# Reading a binder's interface on a truncated xylanase

The target is a truncated xylanase from Pseudomonadota, and the binder is a small single-chain protein.

Target sequence: MKKPLSMLRALTCAMAVLVAGQAAAQTVTITPTQTYQTVRGFGGMNGAGWINDLTPAQVDLAYGSGTGQIGLSILRMRIDPSSSGWATQVPTATRVHALGGLVFATPWTPPAYMKSNNSLVNGGKLLTNYYGAYTQHLLDFANYMSGKGAPLYAISLQNEPDWHPDYESADWSGSDFVNYLAGGTSGAATG

Starting binder: MTNREQLIELVINALKLGIPIVFRDDDGKLFVIVDAEFEDDGSVQFYLITEDGKVDFIRVKLS

A model of the two together, with the target as the first chain:
Amino acid sequence: MKKPLSMLRALTCAMAVLVAGQAAAQTVTITPTQTYQTVRGFGGMNGAGWINDLTPAQVDLAYGSGTGQIGLSILRMRIDPSSSGWATQVPTATRVHALGGLVFATPWTPPAYMKSNNSLVNGGKLLTNYYGAYTQHLLDFANYMSGKGAPLYAISLQNEPDWHPDYESADWSGSDFVNYLAGGTSGAATG
Amino acid sequence: MTNREQLIELVINALKLGIPIVFRDDDGKLFVIVDAEFEDDGSVQFYLITEDGKVDFIRVKLS
Repeated sequence: MKKPLSMLRALTCAMAVLVAGQAAAQTVTITPTQTYQTVRGFGGMNGAGWINDLTPAQVDLAYGSGTGQIGLSILRMRIDPSSSGWATQVPTATRVHALGGLVFATPWTPPAYMKSNNSLVNGGKLLTNYYGAYTQHLLDFANYMSGKGAPLYAISLQNEPDWHPDYESADWSGSDFVNYLAGGTSGAATG
Repeated sequence: MTNREQLIELVINALKLGIPIVFRDDDGKLFVIVDAEFEDDGSVQFYLITEDGKVDFIRVKLS
């Protein structure tokens, strides 16, 4: 065969590179005794209150683990600033929990009267004199959902905290998070 | 357990789910909180990644 030696070496190197690349492309070291975080699964967001709620069949398709089902394990839901809206989350959340999923929730905004702009939209900041009442509001939602058979695993404190669109939103800086968690005193230390 | 401590436990659980807290500091720099733990002295230590990729932390004293 009169292929140039460089062509034969290139073909052999390409095959060896493909095999070596598959065997040595990126070294993934798995260290079972060193853990930094636990991956709990994959999830979706419930759009109830903004779009039509999922049907029971749609919930089963998304969160069920049977043949032809997707097997999501985490549901995100909105914490309505008004308790009159909390029931909207219940049908999907209780069904996801019954299927073995974890449910967590996030507020888009505090109630308007707790905010610097007295509005549900266009940002605004949680007023410091409402820190205690806002914590109670969030825990009231968690207790409500527990009573409906969908206990929250987690709360994420604020949706999109650096964005103030013309839908439900609130502004949070890093210092706002620290002050809120510390109860209105700056006790944080950085390293 | 106080209401704030109960809420903080739920917030820490969000980090354990792999849901980071993303915020900007007063200078507009992006910070990403990726983990947290209670300390022996009753504070909470938040671990974060700065916009320039450095690892840092914030320690919050409760009450």

Every structure and every verdict on binding in what follows is computed from a modelled interface; none of it has been measured.

## Helix 1 and the first strand

We begin on the binder's first strand, with p.Ile21Gln. In the parent, Ile21 packs against the target's Phe177. Swapped into the parent, this substitution is predicted to improve binding, so Gln21 is carried forward. The new side chain keeps its contact with Phe177 and adds hydrogen bonds to the target's Ser156 and to the backbone of its Leu157. The likely gain is polar: glutamine can hydrogen-bond where isoleucine cannot. The binder's Phe23 also picks up the target's Pro161 and Trp172.

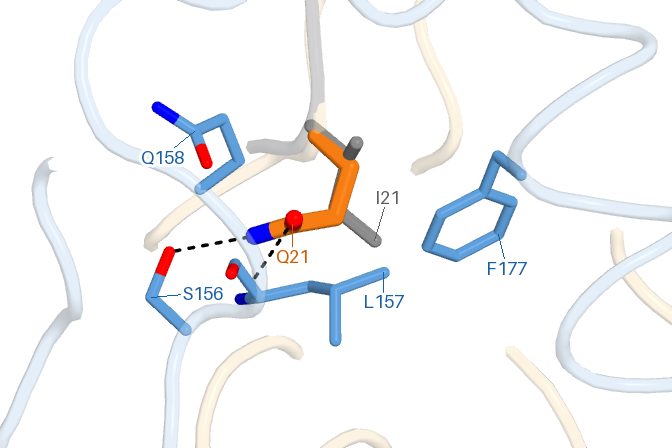
Close-up of p.Ile21Gln, with the old side chain in gray, the new one in orange, and the target's Ser156, Leu157, Gln158 and Phe177 in blue. These views use one predicted model apiece and draw its polar contacts as dashes; only those that persist from model to model count as bonds in the text.

The next mutant carries p.Leu17Glu, near the end of helix 1. Leu17 packs on the target's Arg40 and Tyr153. The model expects this mutant to associate less readily than the parent, so Leu17 stays. Glu17 does hydrogen-bond to the target's Tyr153 and touches its Phe104, but it no longer packs on Arg40, and the binder's Gln21 loses its bond to Ser156. Probably a charged side chain is a poor trade for a greasy one here.

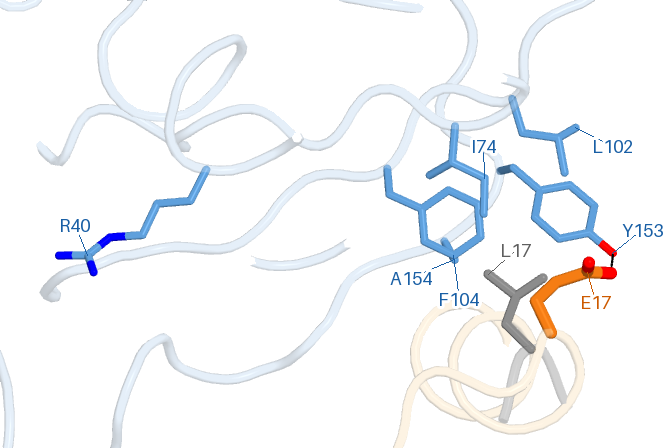
Close-up of p.Leu17Glu beside the target's Arg40, Phe104 and Tyr153.

Now two substitutions together: p.Arg4Asp, early in helix 1, and p.Phe57Leu, on strand 4. Arg4 packs along the target's Leu181, Ala182 and Gly183 and hydrogen-bonds to the backbone of Leu181; Phe57 packs on the target's Lys2. For this pair, predicted binding is lower, and the parent is kept. Asp4 turns to the target's Thr185 with several hydrogen bonds, while Leu57 has no steady contact. Aspartate is shorter than arginine and carries the opposite charge, which may explain the lost packing, but the pair doesn't tell us which change costs more.

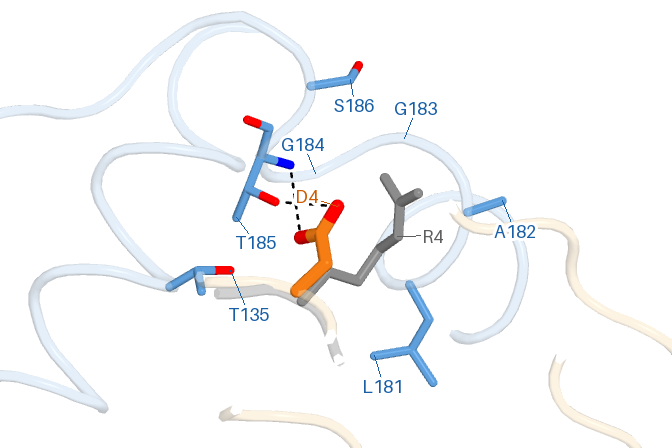
Close-up of p.Arg4Asp near the target's Leu181, Ala182, Gly183 and Thr185.

On strand 3 we try p.Leu48Val. Leu48 has no steady contact with the target. The substitution is worth a look because it leaves predicted binding about where it was; the parent is unchanged. Val48 makes no steady contact either, which fits a position that takes little part in the interface.

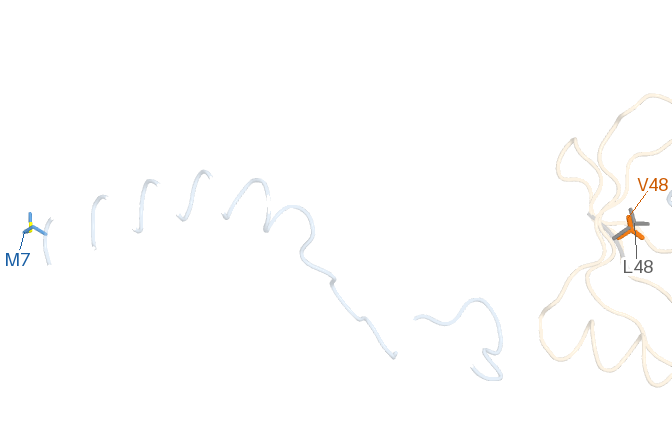
Close-up of p.Leu48Val, with the target's Met7 drawn nearby.

The following mutant combines p.Leu17Asp on helix 1 with p.Phe23Ile on strand 1. Leu17 has the contacts we have just seen, and Phe23 sits among the target's Pro161, Trp172, Ser173, Gly174 and Phe177. Swapped into the parent, the pair is predicted to impair binding severely, and neither is kept. Asp17 forms a salt bridge with the target's Arg40 and a hydrogen bond to its Tyr153, yet that doesn't rescue the mutant. Ile23 keeps only Ser173 and Phe177, plausibly because it is smaller and lacks the aromatic ring. An acid at position 17 has now appeared in two weaker mutants, though here its share can't be separated from that of Ile23.

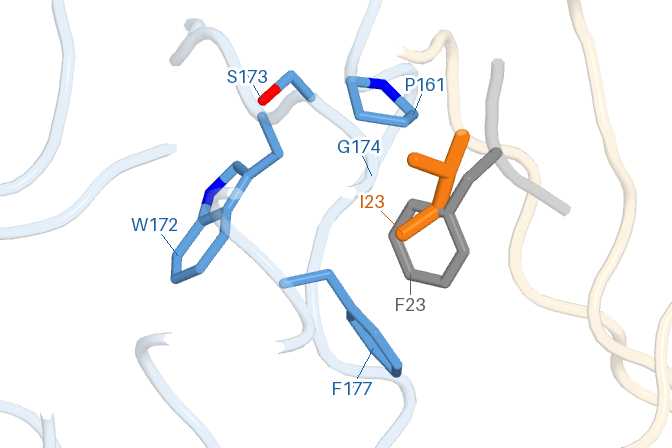
Close-up of p.Phe23Ile among the target's Pro161, Trp172, Ser173, Gly174 and Phe177.

## The turn after the helix and the later strands

Next come p.Gly18Ser, in the loop after helix 1, and p.Ile58Asn, on strand 4. Gly18 only grazes the target's Ala10 and Thr12, while Ile58 packs on its Val178. This mutant is predicted to associate far less readily than the parent, which stands. The model doesn't settle on a dependable placement for it, so there are no new contacts to interpret. Putting a polar amide where a greasy side chain met Val178 is one plausible cause, but the two substitutions aren't separated.

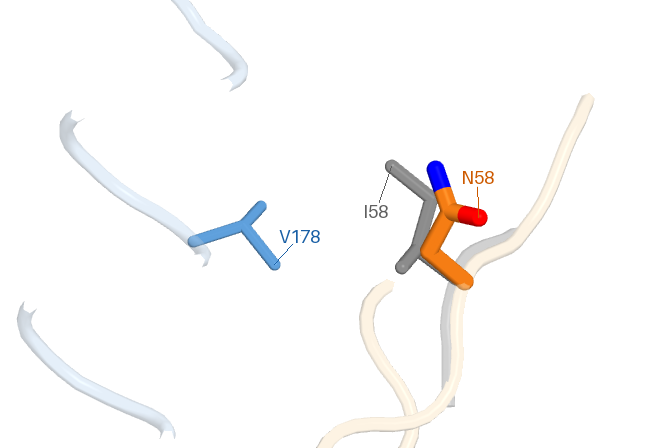
Close-up of p.Ile58Asn near the target's Val178, with the variant laid onto the earlier design's pose.

Also on strand 4 is p.Val60Asn. Val60 packs on the target's Ala182. For this substitution, predicted binding is much lower, and Val60 remains. Asn60 still touches Ala182, but the whole binder shifts, and Gln21 loses its hydrogen bond to the backbone of the target's Leu157. The likely reason is polarity: asparagine is less at home than valine against a nonpolar surface.

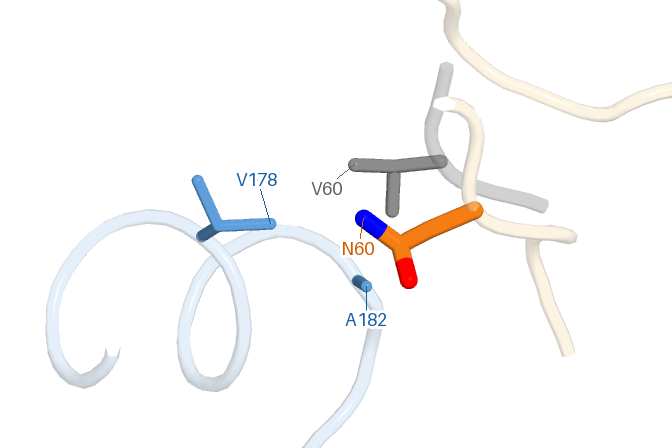
Close-up of p.Val60Asn near the target's Val178 and Ala182.

Here is another pair: p.Phe46Met on strand 3 and p.Leu62Met near the C-terminus. Phe46 packs on the target's Phe177 and Leu181; Leu62 lightly brushes Leu181 and Ala182. The pair is worth a look because it is predicted to weaken binding badly, and the parent holds. Met46 keeps both of its predecessor's contacts, and Met62 still grazes Leu181. Elsewhere, the binder's Arg4 no longer packs on Leu181. These modest changes don't explain so large a drop.

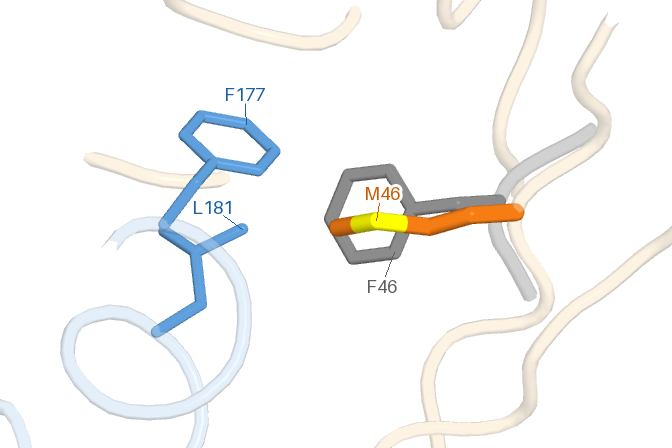
Close-up of p.Phe46Met against the target's Phe177 and Leu181, from the mutant that also carries p.Leu62Met.

The same p.Phe46Met is then tried alone, again replacing a phenylalanine that packs on the target's Phe177 and Leu181. Swapped into the parent, it isn't expected to alter binding noticeably, and Phe46 is retained. Met46 holds both contacts, as a long, nonpolar side chain might. Looking back, the previous loss seems to need p.Leu62Met, either by itself or in combination.

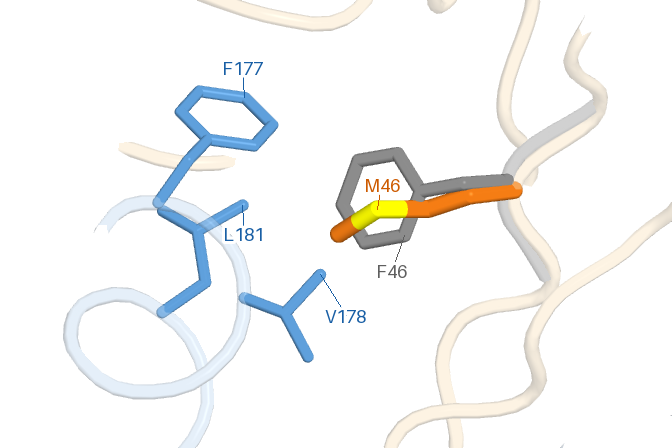
Close-up of p.Phe46Met as a single substitution, with the target's Phe177, Val178 and Leu181.

We return to the loop after helix 1 for p.Ile19Ala, paired with p.Phe57Met on strand 4. Ile19 packs on the target's Phe104, and Phe57 on its Lys2. The model has this mutant associating less readily than the parent, so neither substitution is adopted. Both contacts disappear. Alanine is probably too small to reach Phe104, but the pair leaves the blame shared.

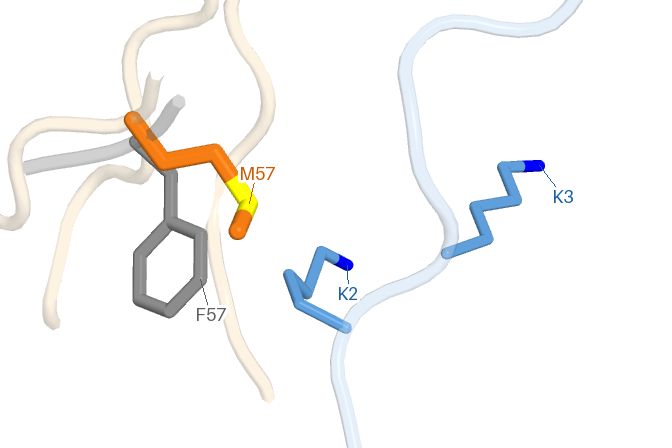
Close-up of p.Phe57Met near the target's Lys2 and Lys3.

## Helix 1 and the C-terminal end

In the middle of helix 1 sits p.Val11Ile. Val11 makes only slight contact with the target's Ile155 and Phe177. For this substitution, predicted binding is higher, and Ile11 joins the parent. It now packs on the target's Leu157, and the binder's Val60 gains Leu181. The extra carbon of isoleucine probably fills space that valine leaves open.

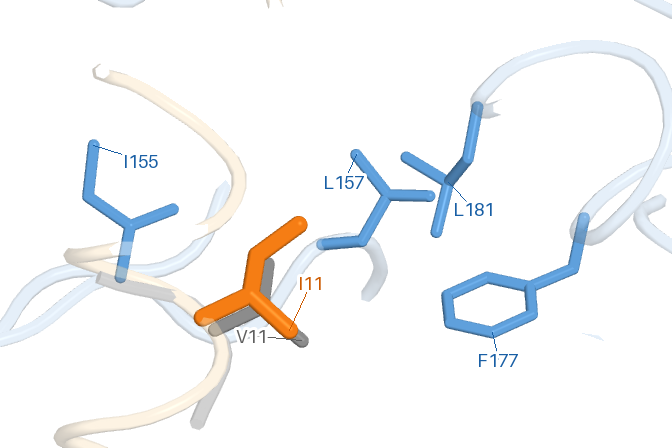
Close-up of p.Val11Ile near the target's Ile155, Leu157, Phe177 and Leu181.

Then comes p.Ile11Val, which restores the starting residue, together with p.Lys16Tyr, further along the helix. Ile11 packs on the target's Leu157, while Lys16 barely meets its Arg40. This pair is worth a look because it is predicted to impair binding heavily; Ile11 and Lys16 stay. Val11 falls back to faint contacts, Tyr16 only skims the target's Tyr153, and the binder shifts. Losing bulk at position 11 fits part of the drop, but what tyrosine adds isn't isolated.

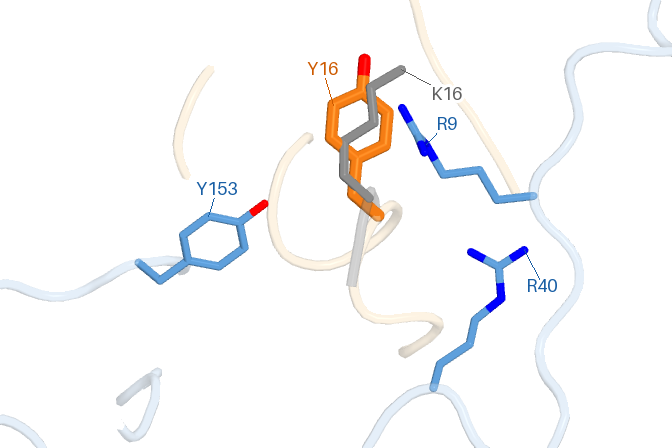
Close-up of p.Lys16Tyr near the target's Arg9, Arg40 and Tyr153.

The next mutant joins p.Arg4Ile on helix 1 to p.Leu62Pro near the C-terminus. Arg4 packs on the target's Leu181, Ala182 and Gly183 and hydrogen-bonds to the backbone of Leu181 and Ala182; Leu62 just grazes Leu181. Swapped into the parent, the pair is predicted to strengthen binding, and both are carried forward. Ile4 packs on the target's Tyr180 and Leu181, a good match of greasy surfaces. The binder's Ser63 also gains backbone hydrogen bonds with Leu181 and Gly183. Proline's rigidity may help to place that end, but the two contributions can't be told apart.

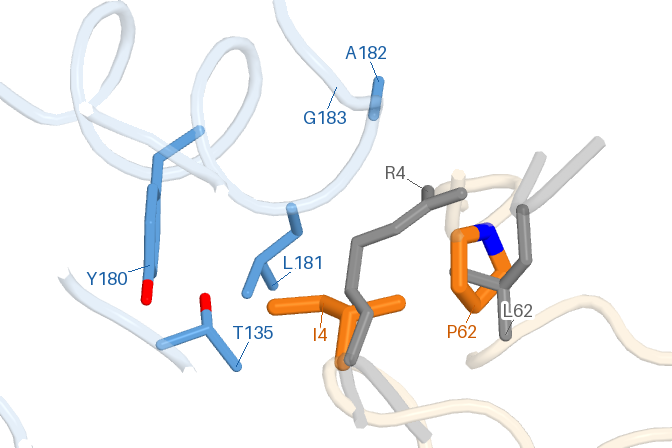
Close-up of p.Arg4Ile and p.Leu62Pro near the target's Tyr180, Leu181, Ala182 and Gly183.

Staying on the helix, p.Ile8Leu is combined with p.Ile49Ala on strand 3. Ile8 packs on the target's Leu181; Ile49 has no steady contact. This mutant is predicted to associate less readily than the parent, which is retained. Leu8 still packs on Leu181 and Ala49 touches nothing steadily, so the contacts don't account for the loss.

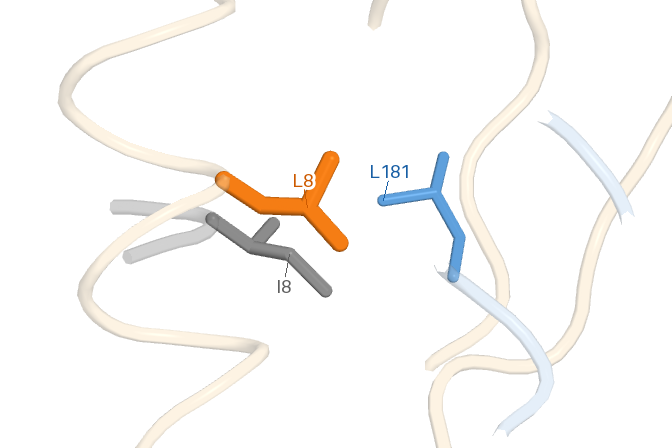
Close-up of p.Ile8Leu against the target's Leu181.

## Loops and strands around the edge

In the loop before strand 1 we meet p.Pro20Arg. Pro20 has no steady contact with the target. For this substitution, predicted binding is steady, and Pro20 is kept. Arg20 finds no steady partner either, so its added charge has little visible to act on.

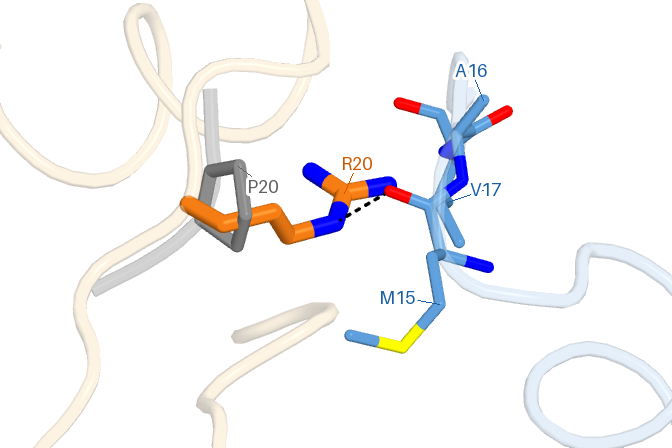
Close-up of p.Pro20Arg near the target's Met15, Ala16 and Val17, with the old binder laid onto the new pose.

Back on strand 4, we try p.Val60Arg. Val60 now packs on the target's Val178, Leu181 and Ala182. The substitution is worth a look because it is predicted to damage binding greatly, and valine stays. Arg60 hydrogen-bonds to the backbone of Leu181 but packs only on Ala182. The binder shifts, and Ser63 loses its contacts with the target. A large, charged side chain probably doesn't suit this nonpolar patch.

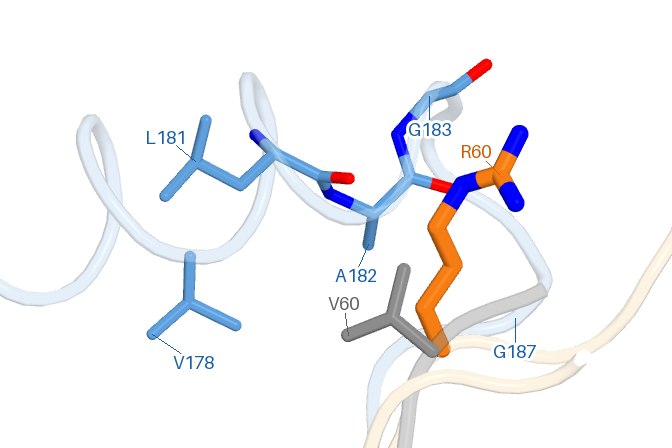
Close-up of p.Val60Arg near the target's Val178, Leu181, Ala182 and Gly183.

Next, p.Gly18Trp in the loop after helix 1 goes with p.Phe46Ile on strand 3. Gly18 has no steady contact, and Phe46 packs on the target's Phe177 and Leu181. Swapped into the parent, the pair is predicted to impair binding, so neither is taken up. Trp18 only brushes the target's Gln37, and Ile46 barely reaches its two neighbors. Isoleucine is shorter than phenylalanine or methionine, a plausible reason for the weaker packing, though Trp18 may contribute.

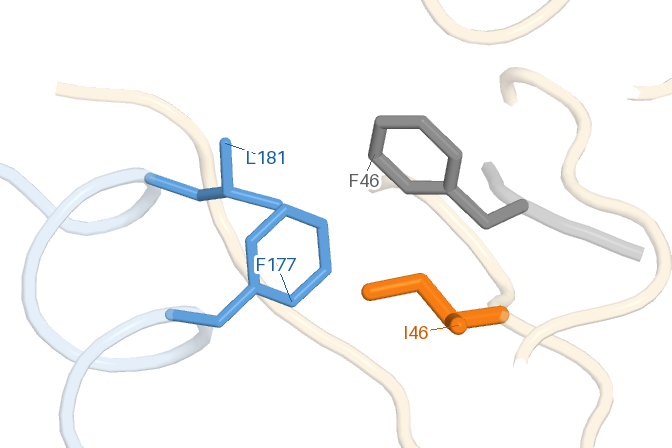
Close-up of p.Phe46Ile near the target's Phe177 and Leu181.

The next pair is p.Ile19Asn, in that same loop, and p.Phe31His, on strand 2. Ile19 packs on the target's Phe104, and Phe31 on its Gly174. The model expects this mutant to associate far less readily than the parent, and both original residues stay. Asn19 still touches Phe104, but His31 has no steady contact. The binder also loses the hydrogen bond from Asp26 to the target's Ser175 and one from Ser63 to Gly183. Both new side chains are more polar, which may hurt, but their effects aren't separated.

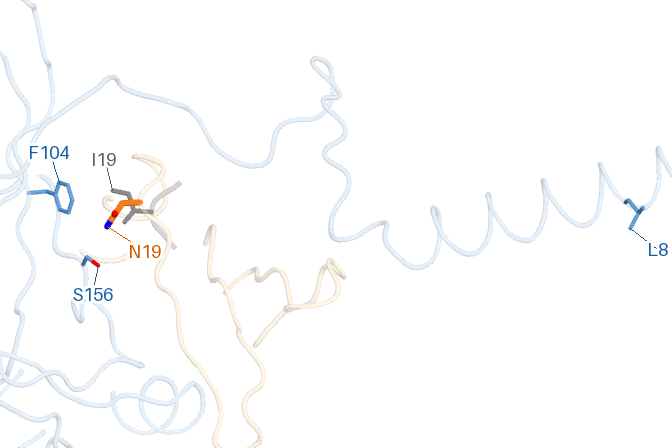
Close-up of p.Ile19Asn near the target's Leu8, Phe104 and Ser156.

The parent standing at this point is the best design overall, predicted to bind far better than the starting one. It carries p.Arg4Ile, p.Val11Ile, p.Ile21Gln and p.Leu62Pro.

Final binder: MTNIEQLIELIINALKLGIPQVFRDDDGKLFVIVDAEFEDDGSVQFYLITEDGKVDFIRVKPS

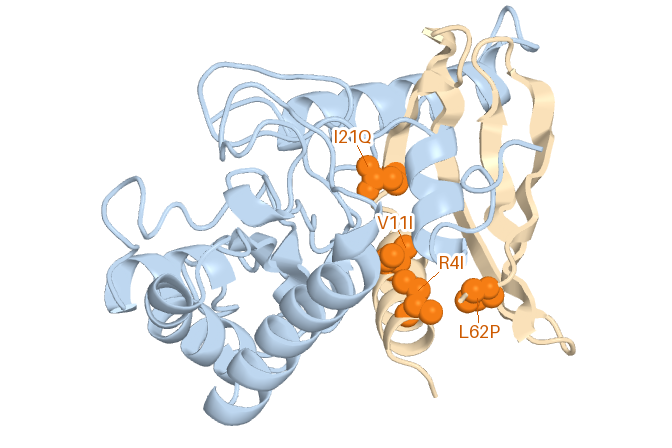
The whole final complex, with the target in pale blue, the binder in pale orange, and the side chains that differ from the start as orange spheres.

## What this target wants from a binder

The predictions favor a greasy face against the target's Tyr180, Leu181 and Ala182. Position 60 gives the clearest lesson: keep valine, and avoid asparagine or arginine. Isoleucine at position 4 belongs to a favorable pair with Pro62, so its own share is unsettled. Position 46 seems to want a long, nonpolar side chain: phenylalanine and methionine score alike, while isoleucine appears only in a weaker pair.

On helix 1, the predictions favor isoleucine over valine at position 11, and leucine over glutamate at position 17. Aspartate at 17 also fares badly, though only alongside another change. Even new polar contacts with the target's Arg40 or Tyr153 don't make an acid pay there.

Polarity does help at position 21, where glutamine keeps the contact with Phe177 and reaches the backbone of the target's Leu157. Next to it, Phe23 fills an aromatic-lined site, and keeping it is the cautious choice, as it is for Ile19 and Phe31; their replacements were tested only in pairs. Arg24, in a salt bridge with the target's Asp162, is untested but also looks worth keeping.

Positions 20 and 48, which lack steady contacts, tolerate the single substitutions tried. Touching the target isn't everything, though: some mutants are predicted to weaken while their listed contacts barely change.